Interface mutations in a minibinder against a bacterial nucleotidyltransferase domain protein

The target is a bacterial polymerase beta nucleotidyltransferase domain-containing protein: MAIEERIRRQIMEIMRKNPEVLRVTLFGSRARGDESARSDIDLAVKAPALSQRKWLELVMSLEQMDTLLPIDVVRWEEAPTDLKSKITQEGKVLYERS

The starting design is a minibinder of 69 residues: SRERLRRIADERVDRLNAQAPGGSAFAFYLVARDFHKEFVRRSPETPESNLLIKFLKEATVRRLRALLQ

Predicted complex (target, then binder):
């Protein structure tokens, strides 16, 4: 598993509390399978209706998770085109609101 | 000691905030995130380093909350 189940569950709990979050995609080394144990967790979050204040609150919740790993969170709507392409190519969807 | 490590973390976060263009919460977050990634990558896996990383994360959140008020 590219992310420990305990960490993945914490991410999902945080994301579910925010109904504006539509999709969470893992990308980077952990999605490609070439990560080290200390590699950051790279997440792309699609949430077009989430306010800037709620976005930063989401980020703070992720930073307070029970892990020392860095959490690199990119807002999908603000990501550069080349980064969006890379996420589309290599990303693994962790969460999608039905 | 824990108090010393907390002071180191707080001072680092103050410096990161001073580096943030425009002084906004979002600018600070981006600067802090980049620092945390490099710091964790270079840190040894010792109890002292792990505690410092924890205090850096806690201080970052405290600063973000203050900037959002």
């Amino acid at each position: 598993m590219a992310i420990e189940e305990r960490i993945r569950r914490q991410i999902m709990e945080i994301m579910r509390k925010n109904p504006e979050v539509l999709r969470v995609t893992l990308f980077g080394s952990r999605a490609r399978g070439d990560e080290s144990a200390r590699s950051d967790i790279d997440l792309a979050v699609k949430a077009p209706a989430l306010s800037q204040r709620k976005w930063l609150e989401l980020v703070m919740s992720l930073e307070q998770m029970d892990t020392l790993l860095p959490i690199d969170v990119v807002r999908w709507e603000e990501a550069p085109t080349d980064l969006k392409s890379k996420i589309t190519q290599e990303g693994k969807v962790l969460y999608e609101r039905s | 000691s824990r108090e010393r490590l907390r002071r180191i973390a707080d001072e680092r976060v103050d410096r990161l905030n001073a580096q943030a263009p425009g002084g906004s919460a979002f600018a600070f977050y981006l600067v802090a995130r980049d620092f945390h990634k490099e710091f964790v990558r270079r840190s040894p896996e010792t109890p002292e380093s792990n505690l410092l990383i924890k205090f850096l994360k806690e201080a970052t959140v405290r600063r973000l909350r203050a900037l959002l008020q």

The site includes a target helix carrying hydrophobic Leu56, Val59 and Met60 alongside Arg53, Glu63 and Gln64. It continues through the target loop containing Leu68 and Pro70 to the strand from Ile71 to Val73, and takes in Arg38 and Asp40 of another loop. The binder meets it with its second and third helices and the loop between them. All structures and outcomes described here come from computation, not from measurement. Each variant is made from and compared with the working design, the best design up to that point.

Val61Leu, in the binder's third helix, ranks lower than the starting design and is not kept. Either side chain rests against target Met60, Glu63 and Gln64, but with leucine, binder Lys57 exchanges its salt bridge to target Glu63 for a hydrogen bond to the backbone of target Thr67. Binder Arg65 also loses its hydrogen bond to target Gln64, and binder Arg33 its packing against target Asp72. The longer side chain may shift the fit of the surrounding interface.

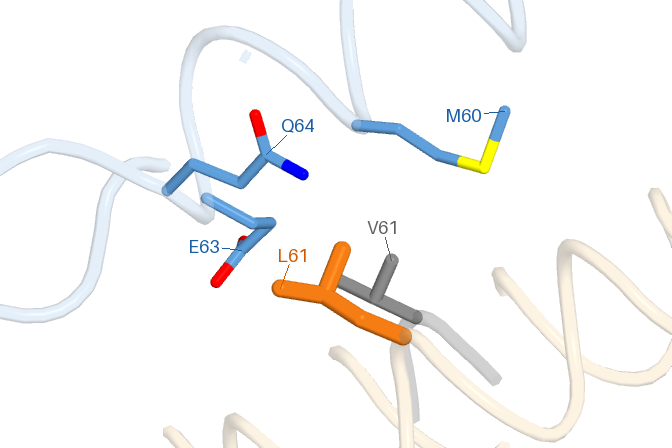
Val61Leu is shown with target Met60, Glu63 and Gln64, with the old side chain in gray, the new one in orange and target residues in blue. Here and below, any dashes link polar atoms that lie close in one sampled model; the text goes by what most predictions agree on, which may be fewer bonds.

Lys37Trp, in the second helix, is predicted to be strongly deleterious. The lysine lies against target Asp40 and Pro70 and forms salt bridges with target Asp40 and Asp72, whereas the variant cannot be placed reliably on the target. A bulky, uncharged indole is probably a poor substitute for an amine between carboxylates.

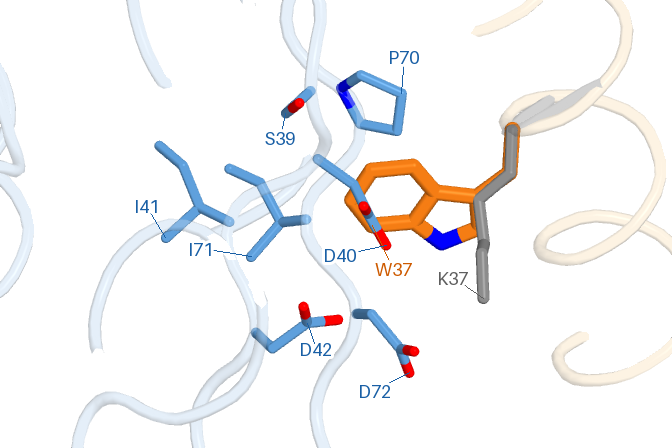
Lys37Trp is laid onto the earlier design's pose beside target Asp40, Asp42, Pro70 and Asp72.

Ala27Ser is predicted to be neutral and is not carried forward. Neither residue at this second-helix position makes a lasting contact with the target, so the added hydroxyl presumably has little to act on.

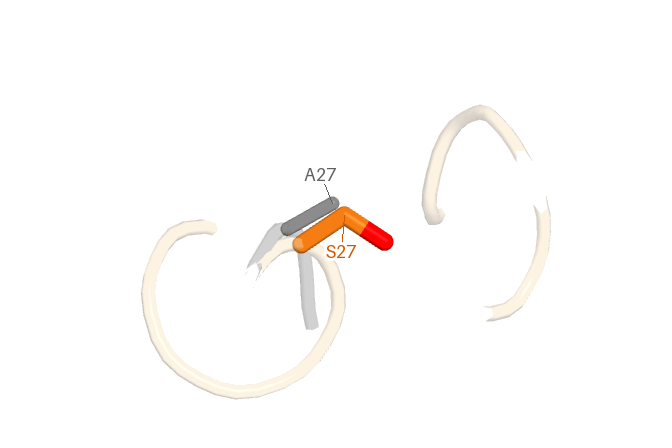
Ala27Ser is shown with no target residue near enough to draw.

Arg65Glu, in the third helix, leaves the ranking about where it was. Glutamate still touches target Met60 but lacks the arginine's hydrogen bond to target Gln64. Tolerance of a charge reversal suggests that neither this bond nor the positive charge contributes much. The working design keeps arginine.

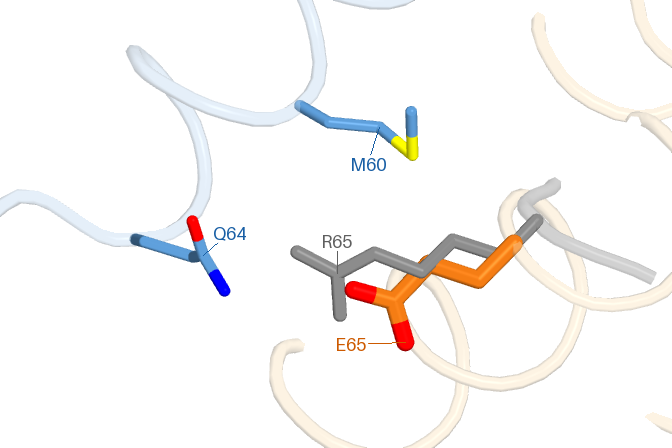
Arg65Glu is shown beside target Met60 and Gln64.

Lys37His is predicted to weaken binding. Histidine stays against target Pro70 but loses the salt bridges to target Asp40 and Asp72. Binder Arg33 and Lys57 lose their salt bridges too, and new contacts, such as binder Tyr29 against target Leu56, do not compensate. Histidine is shorter than lysine and mostly uncharged, so this result and the tryptophan one both suggest that the acidic patch needs a positive charge with reach.

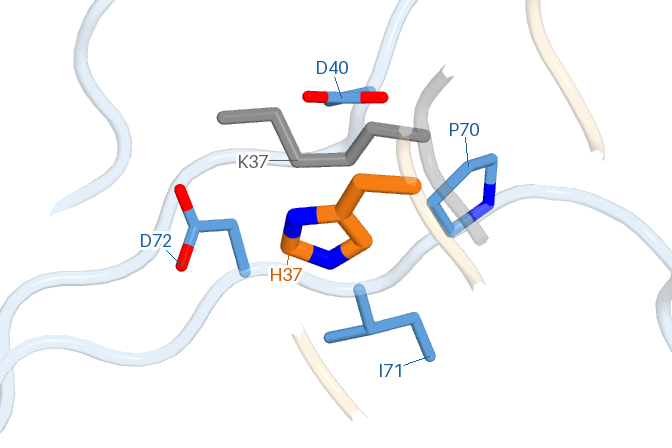
Lys37His is shown with target Asp40, Pro70, Ile71 and Asp72.

The double mutation Val40Met/Glu45Asp ranks about level with the working design and is not adopted. In the second helix, methionine keeps the valine's backbone hydrogen bond to target Arg38 and extends its packing from target Pro70 to Arg38, Leu68 and Leu69. In the binder loop, aspartate preserves the salt bridge with target Arg38 but no longer lies against it. The mutations may each be neutral or may offset one another.

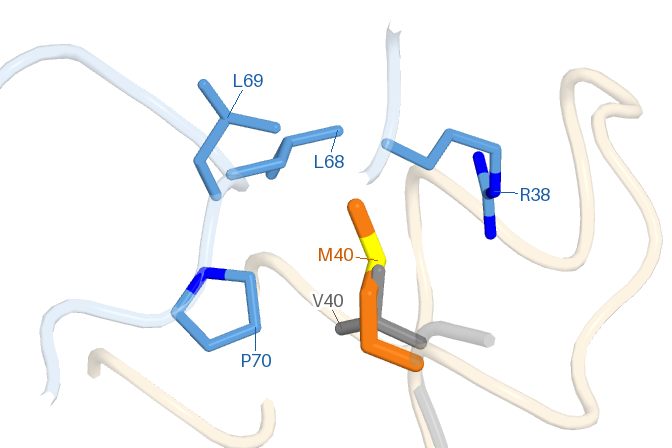
Val40Met is shown with target Arg38, Leu68, Leu69 and Pro70.

Arg33Pro ranks far lower. From the second helix, the arginine runs alongside target Asp72, forms a salt bridge with it and donates a hydrogen bond to the backbone of target Val73. With proline, no dependable complex is predicted. Proline offers neither the charge nor the donor, and it may also distort the helix.

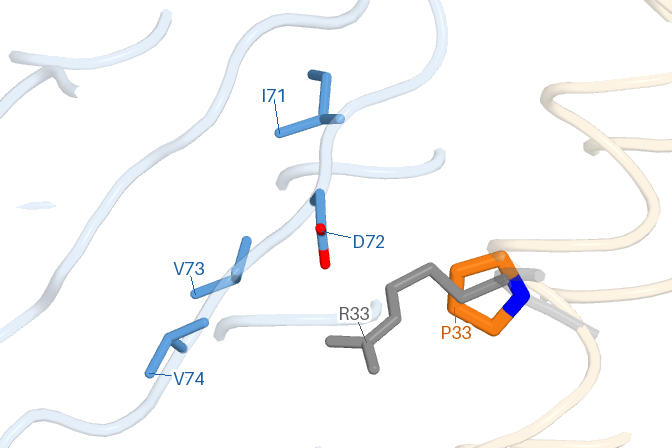
Arg33Pro is shown beside target Ile71, Asp72, Val73 and Val74.

Arg33Asp is predicted to weaken binding greatly, and the binder's placement is again uncertain. A short, negative side chain replaces the partner of target Asp72 and would be expected to repel it. Helix distortion by proline is therefore unlikely to be the whole reason for this position's sensitivity.

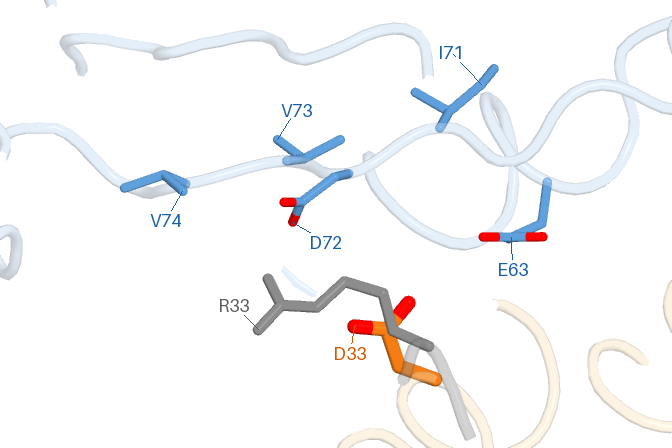
Arg33Asp is shown with target Glu63 and the stretch from Ile71 to Val74.

Lys57Leu, in the third helix, is predicted to be highly deleterious. The lysine lies against target Glu63, pairs with its charge and hydrogen bonds to the backbone of target Leu69. The variant yields no trustworthy binding geometry, plausibly because leucine has no polar tip to offer the carboxylate or the loop carbonyls.

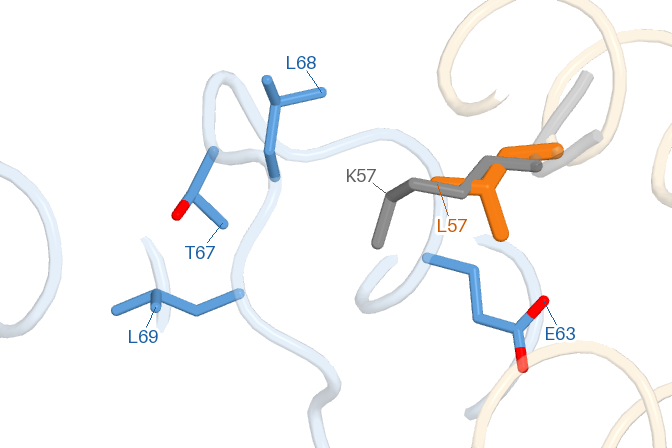
Lys57Leu is shown with target Glu63, Thr67, Leu68 and Leu69.

With Asn50Asp, also in the third helix, the ranking is essentially unchanged. Aspartate retains the contact with target Leu68 and adds a salt bridge to target Arg38. The cost of desolvating the charges may cancel what the pair provides. The starting sequence remains the working design.

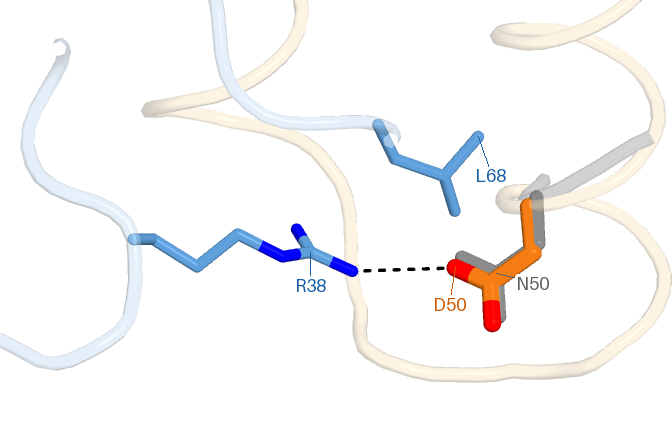
Asn50Asp is shown with target Arg38 and Leu68.

Leu64Phe is predicted to strengthen binding and becomes the working design. Leucine at this third-helix position reaches only target Met60, while phenylalanine spreads across target Leu56, Val59 and Met60. The broad ring probably covers more of the hydrophobic face of the target helix, shielding it from water without burying a polar group.

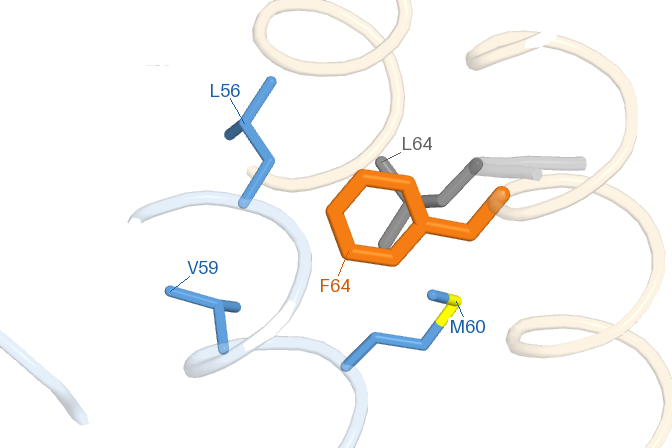
Leu64Phe is shown with target Leu56, Val59 and Met60.

Glu45Ala/Thr60Gln ranks higher than the Leu64Phe design, and both mutations are carried forward. Alanine gives up the salt bridge to target Arg38 but still touches that residue. In the third helix, where threonine had no persistent target contact, the longer glutamine hydrogen bonds to target Glu63. Binder Lys57 loses its salt bridge to that glutamate, while binder Tyr29 now rests against it and gains hydrogen bonds to the backbone of target Ile71 and Val73. This rearranged polar network may account for the gain, although neither mutation is tested alone.

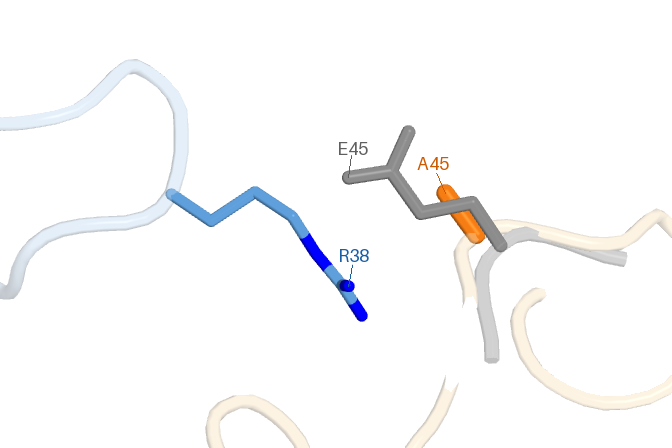
Glu45Ala is shown beside target Arg38.

Lys57Arg ranks far below this new working design. The lysine at this stage donates hydrogen bonds to the backbone of target Met65 and Thr67, and the arginine variant has no well-defined bound arrangement. Positive charge alone is evidently insufficient. Taken with the leucine result, this suggests that the target loop suits a compact amine better than a broad guanidinium or a hydrocarbon.

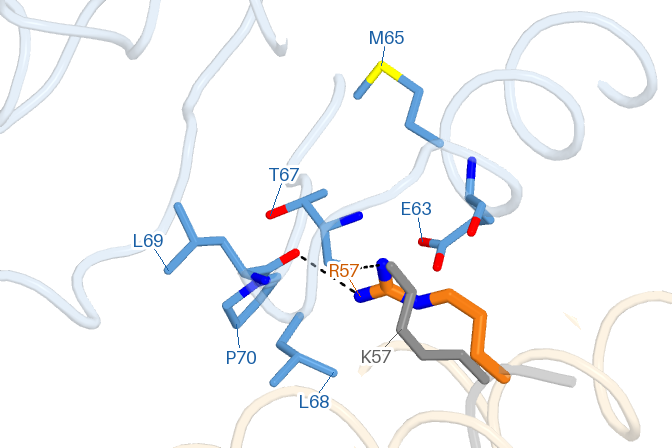
Lys57Arg is shown with target Glu63, Met65 and the stretch from Thr67 to Pro70.

Arg33Ala is predicted to be severely deleterious. Truncation removes the side chain that packs and forms a salt bridge with target Asp72, and the complex can no longer be modelled with confidence. Alanine favors helices and brings no repelling charge, so loss of the arginine's own interactions is the simplest explanation for all three substitutions here.

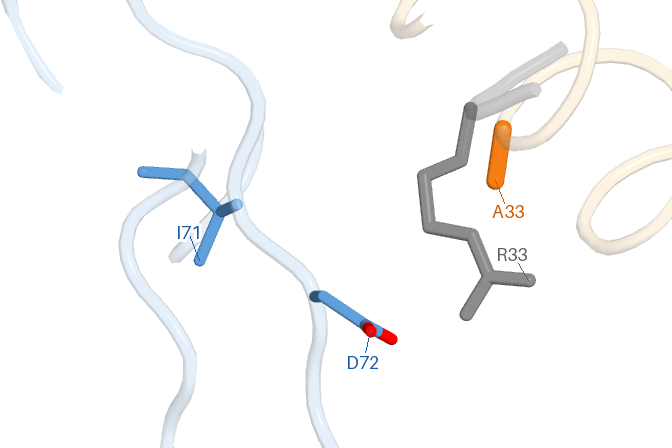
Arg33Ala is shown with target Ile71 and Asp72.

Leu68Tyr, near the end of the binder's third helix, ranks much lower. The leucine sits against target Leu56 and Met60, and its backbone hydrogen bonds to target Arg53. Tyrosine instead lies against target Arg53, Leu56 and Glu57, hydrogen bonding to Glu57 and the Arg53 backbone. Farther away, binder Tyr29 loses its bonds to the target strand, and binder Ala45 parts from target Arg38. Accommodating the ring may displace the binder at a cost that the new bonds do not repay.

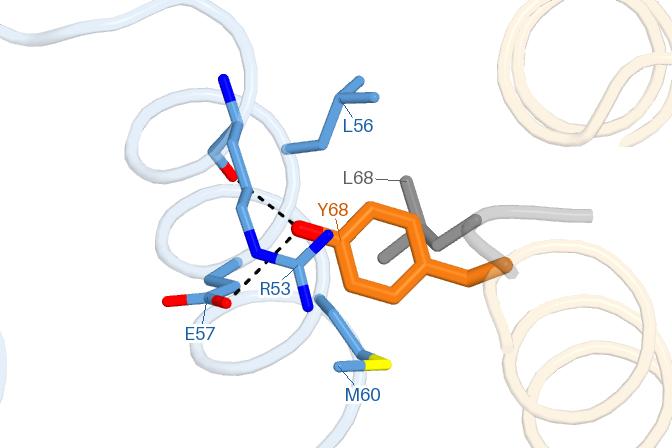
Leu68Tyr is shown with target Arg53, Leu56, Glu57 and Met60.

For Leu68Trp, binding is predicted to weaken sharply. Like tyrosine, tryptophan contacts target Arg53, Leu56 and Glu57 and leaves target Met60. Binder Tyr29 again loses its hydrogen bonds to the strand, and binder Arg33 its packing against target Asp72. The shared pattern suggests that a large aromatic residue here disturbs distant parts of the interface, and leucine is retained.

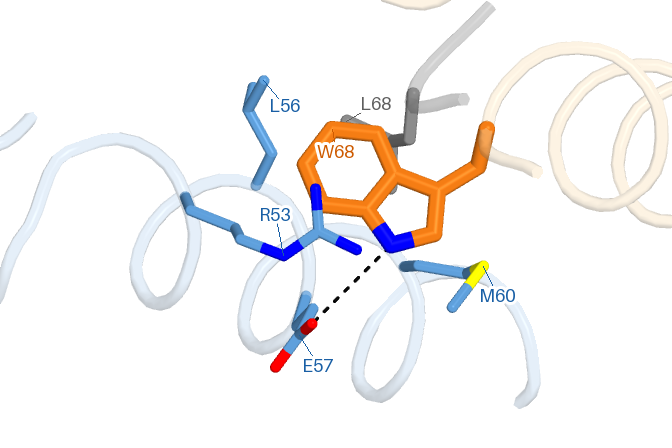
Leu68Trp is shown with target Arg53, Leu56, Glu57 and Met60.

Tyr29Trp/Arg65Leu ranks far lower and gives no reliable model of the complex. In the working design, Tyr29 of the second helix contacts target Val59 and Glu63 and bonds to the backbone of target Ile71 and Val73. Binder Arg65 touches target Met60 and hydrogen bonds to target Gln64. Tryptophan is the likelier cause, since it is bulkier and lacks the hydroxyl, and position 65 tolerated glutamate earlier. The variant does not, however, separate the two effects.

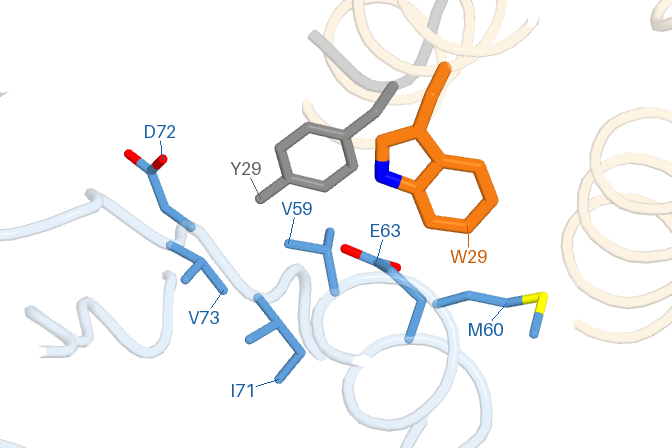
Tyr29Trp is shown with target Val59, Met60, Glu63 and the strand from Ile71 to Val73.

Phe64Val is predicted to be strongly deleterious. Valine keeps the contact with target Met60 but falls short of target Leu56 and Val59. Binder Tyr29 now meets target Leu56 and Met60, giving up target Glu63 and its hydrogen bonds to the strand. Together with the leucine comparison, this suggests that phenylalanine fills space that smaller residues leave open, and it may help hold binder Tyr29 in place.

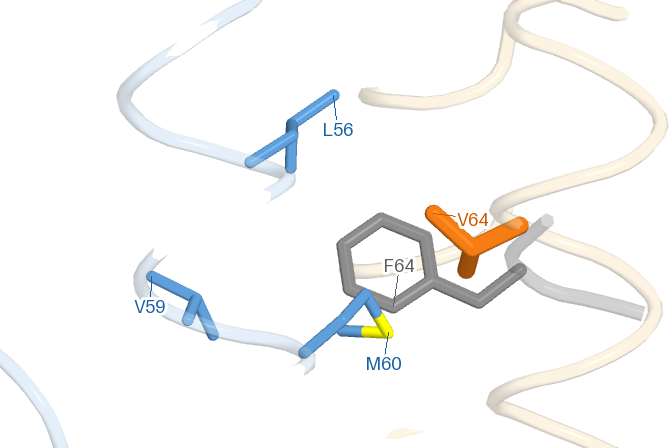
Phe64Val is shown with target Leu56, Val59 and Met60.

Ala32Tyr, in the second helix, is predicted to be beneficial and is kept. Alanine has no stable target contact, and tyrosine only grazes target Glu63, against which binder Gln60 now packs. The ring may support neighboring side chains, but these small changes do not clearly explain the gain.

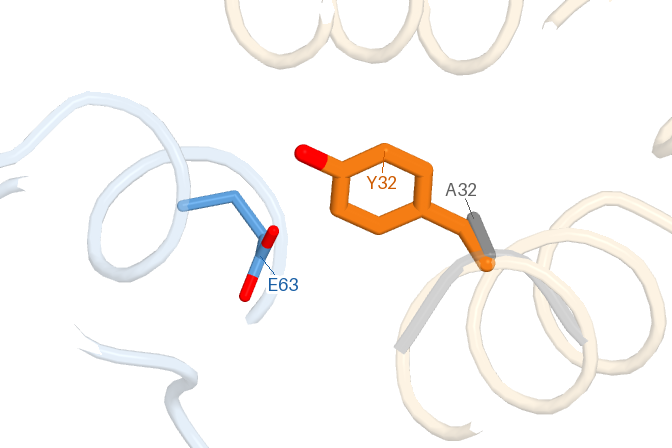
Ala32Tyr is shown beside target Glu63.

The best design overall carries Ala32Tyr/Glu45Ala/Thr60Gln/Leu64Phe, ranks far higher than the start and has a confidently predicted interface: SRERLRRIADERVDRLNAQAPGGSAFAFYLVYRDFHKEFVRRSPATPESNLLIKFLKEAQVRRFRALLQ

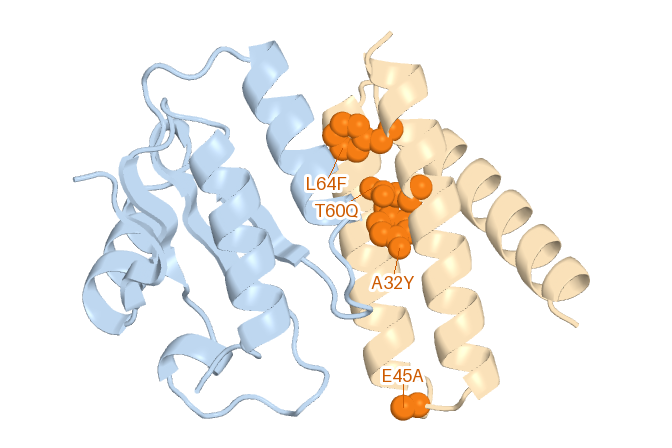
The final complex is shown with the target in pale blue, the binder in pale orange and the side chains that differ from the start as orange spheres.

Against the hydrophobic face of the target helix, the predictions favor side chains sized to each position: phenylalanine at binder position 64 to span target Leu56, Val59 and Met60, with valine at 61 and leucine at 68. Opposite target Asp40 and Asp72, they favor the long, positive side chains of binder Arg33 and Lys37. The target's backbone appears best served by hydrogen bonds from binder Lys57 to the loop and, less certainly, from binder Tyr29 to the strand. Near target Glu63, the predictions favor binder Tyr32 and Gln60, the latter tested only together with Ala45 in the binder loop.

They disfavor removing the positive charge at binder position 33 or 37, replacing binder Lys57 even with arginine, shrinking position 64, lengthening position 61 to leucine, and placing a large aromatic ring at 68. Added contacts at binder positions 40 and 50 bring no evident gain, and those at 68 come with losses elsewhere. New contacts appear most useful when they leave the binder seated on both the target's hydrophobic helix and its acidic patch.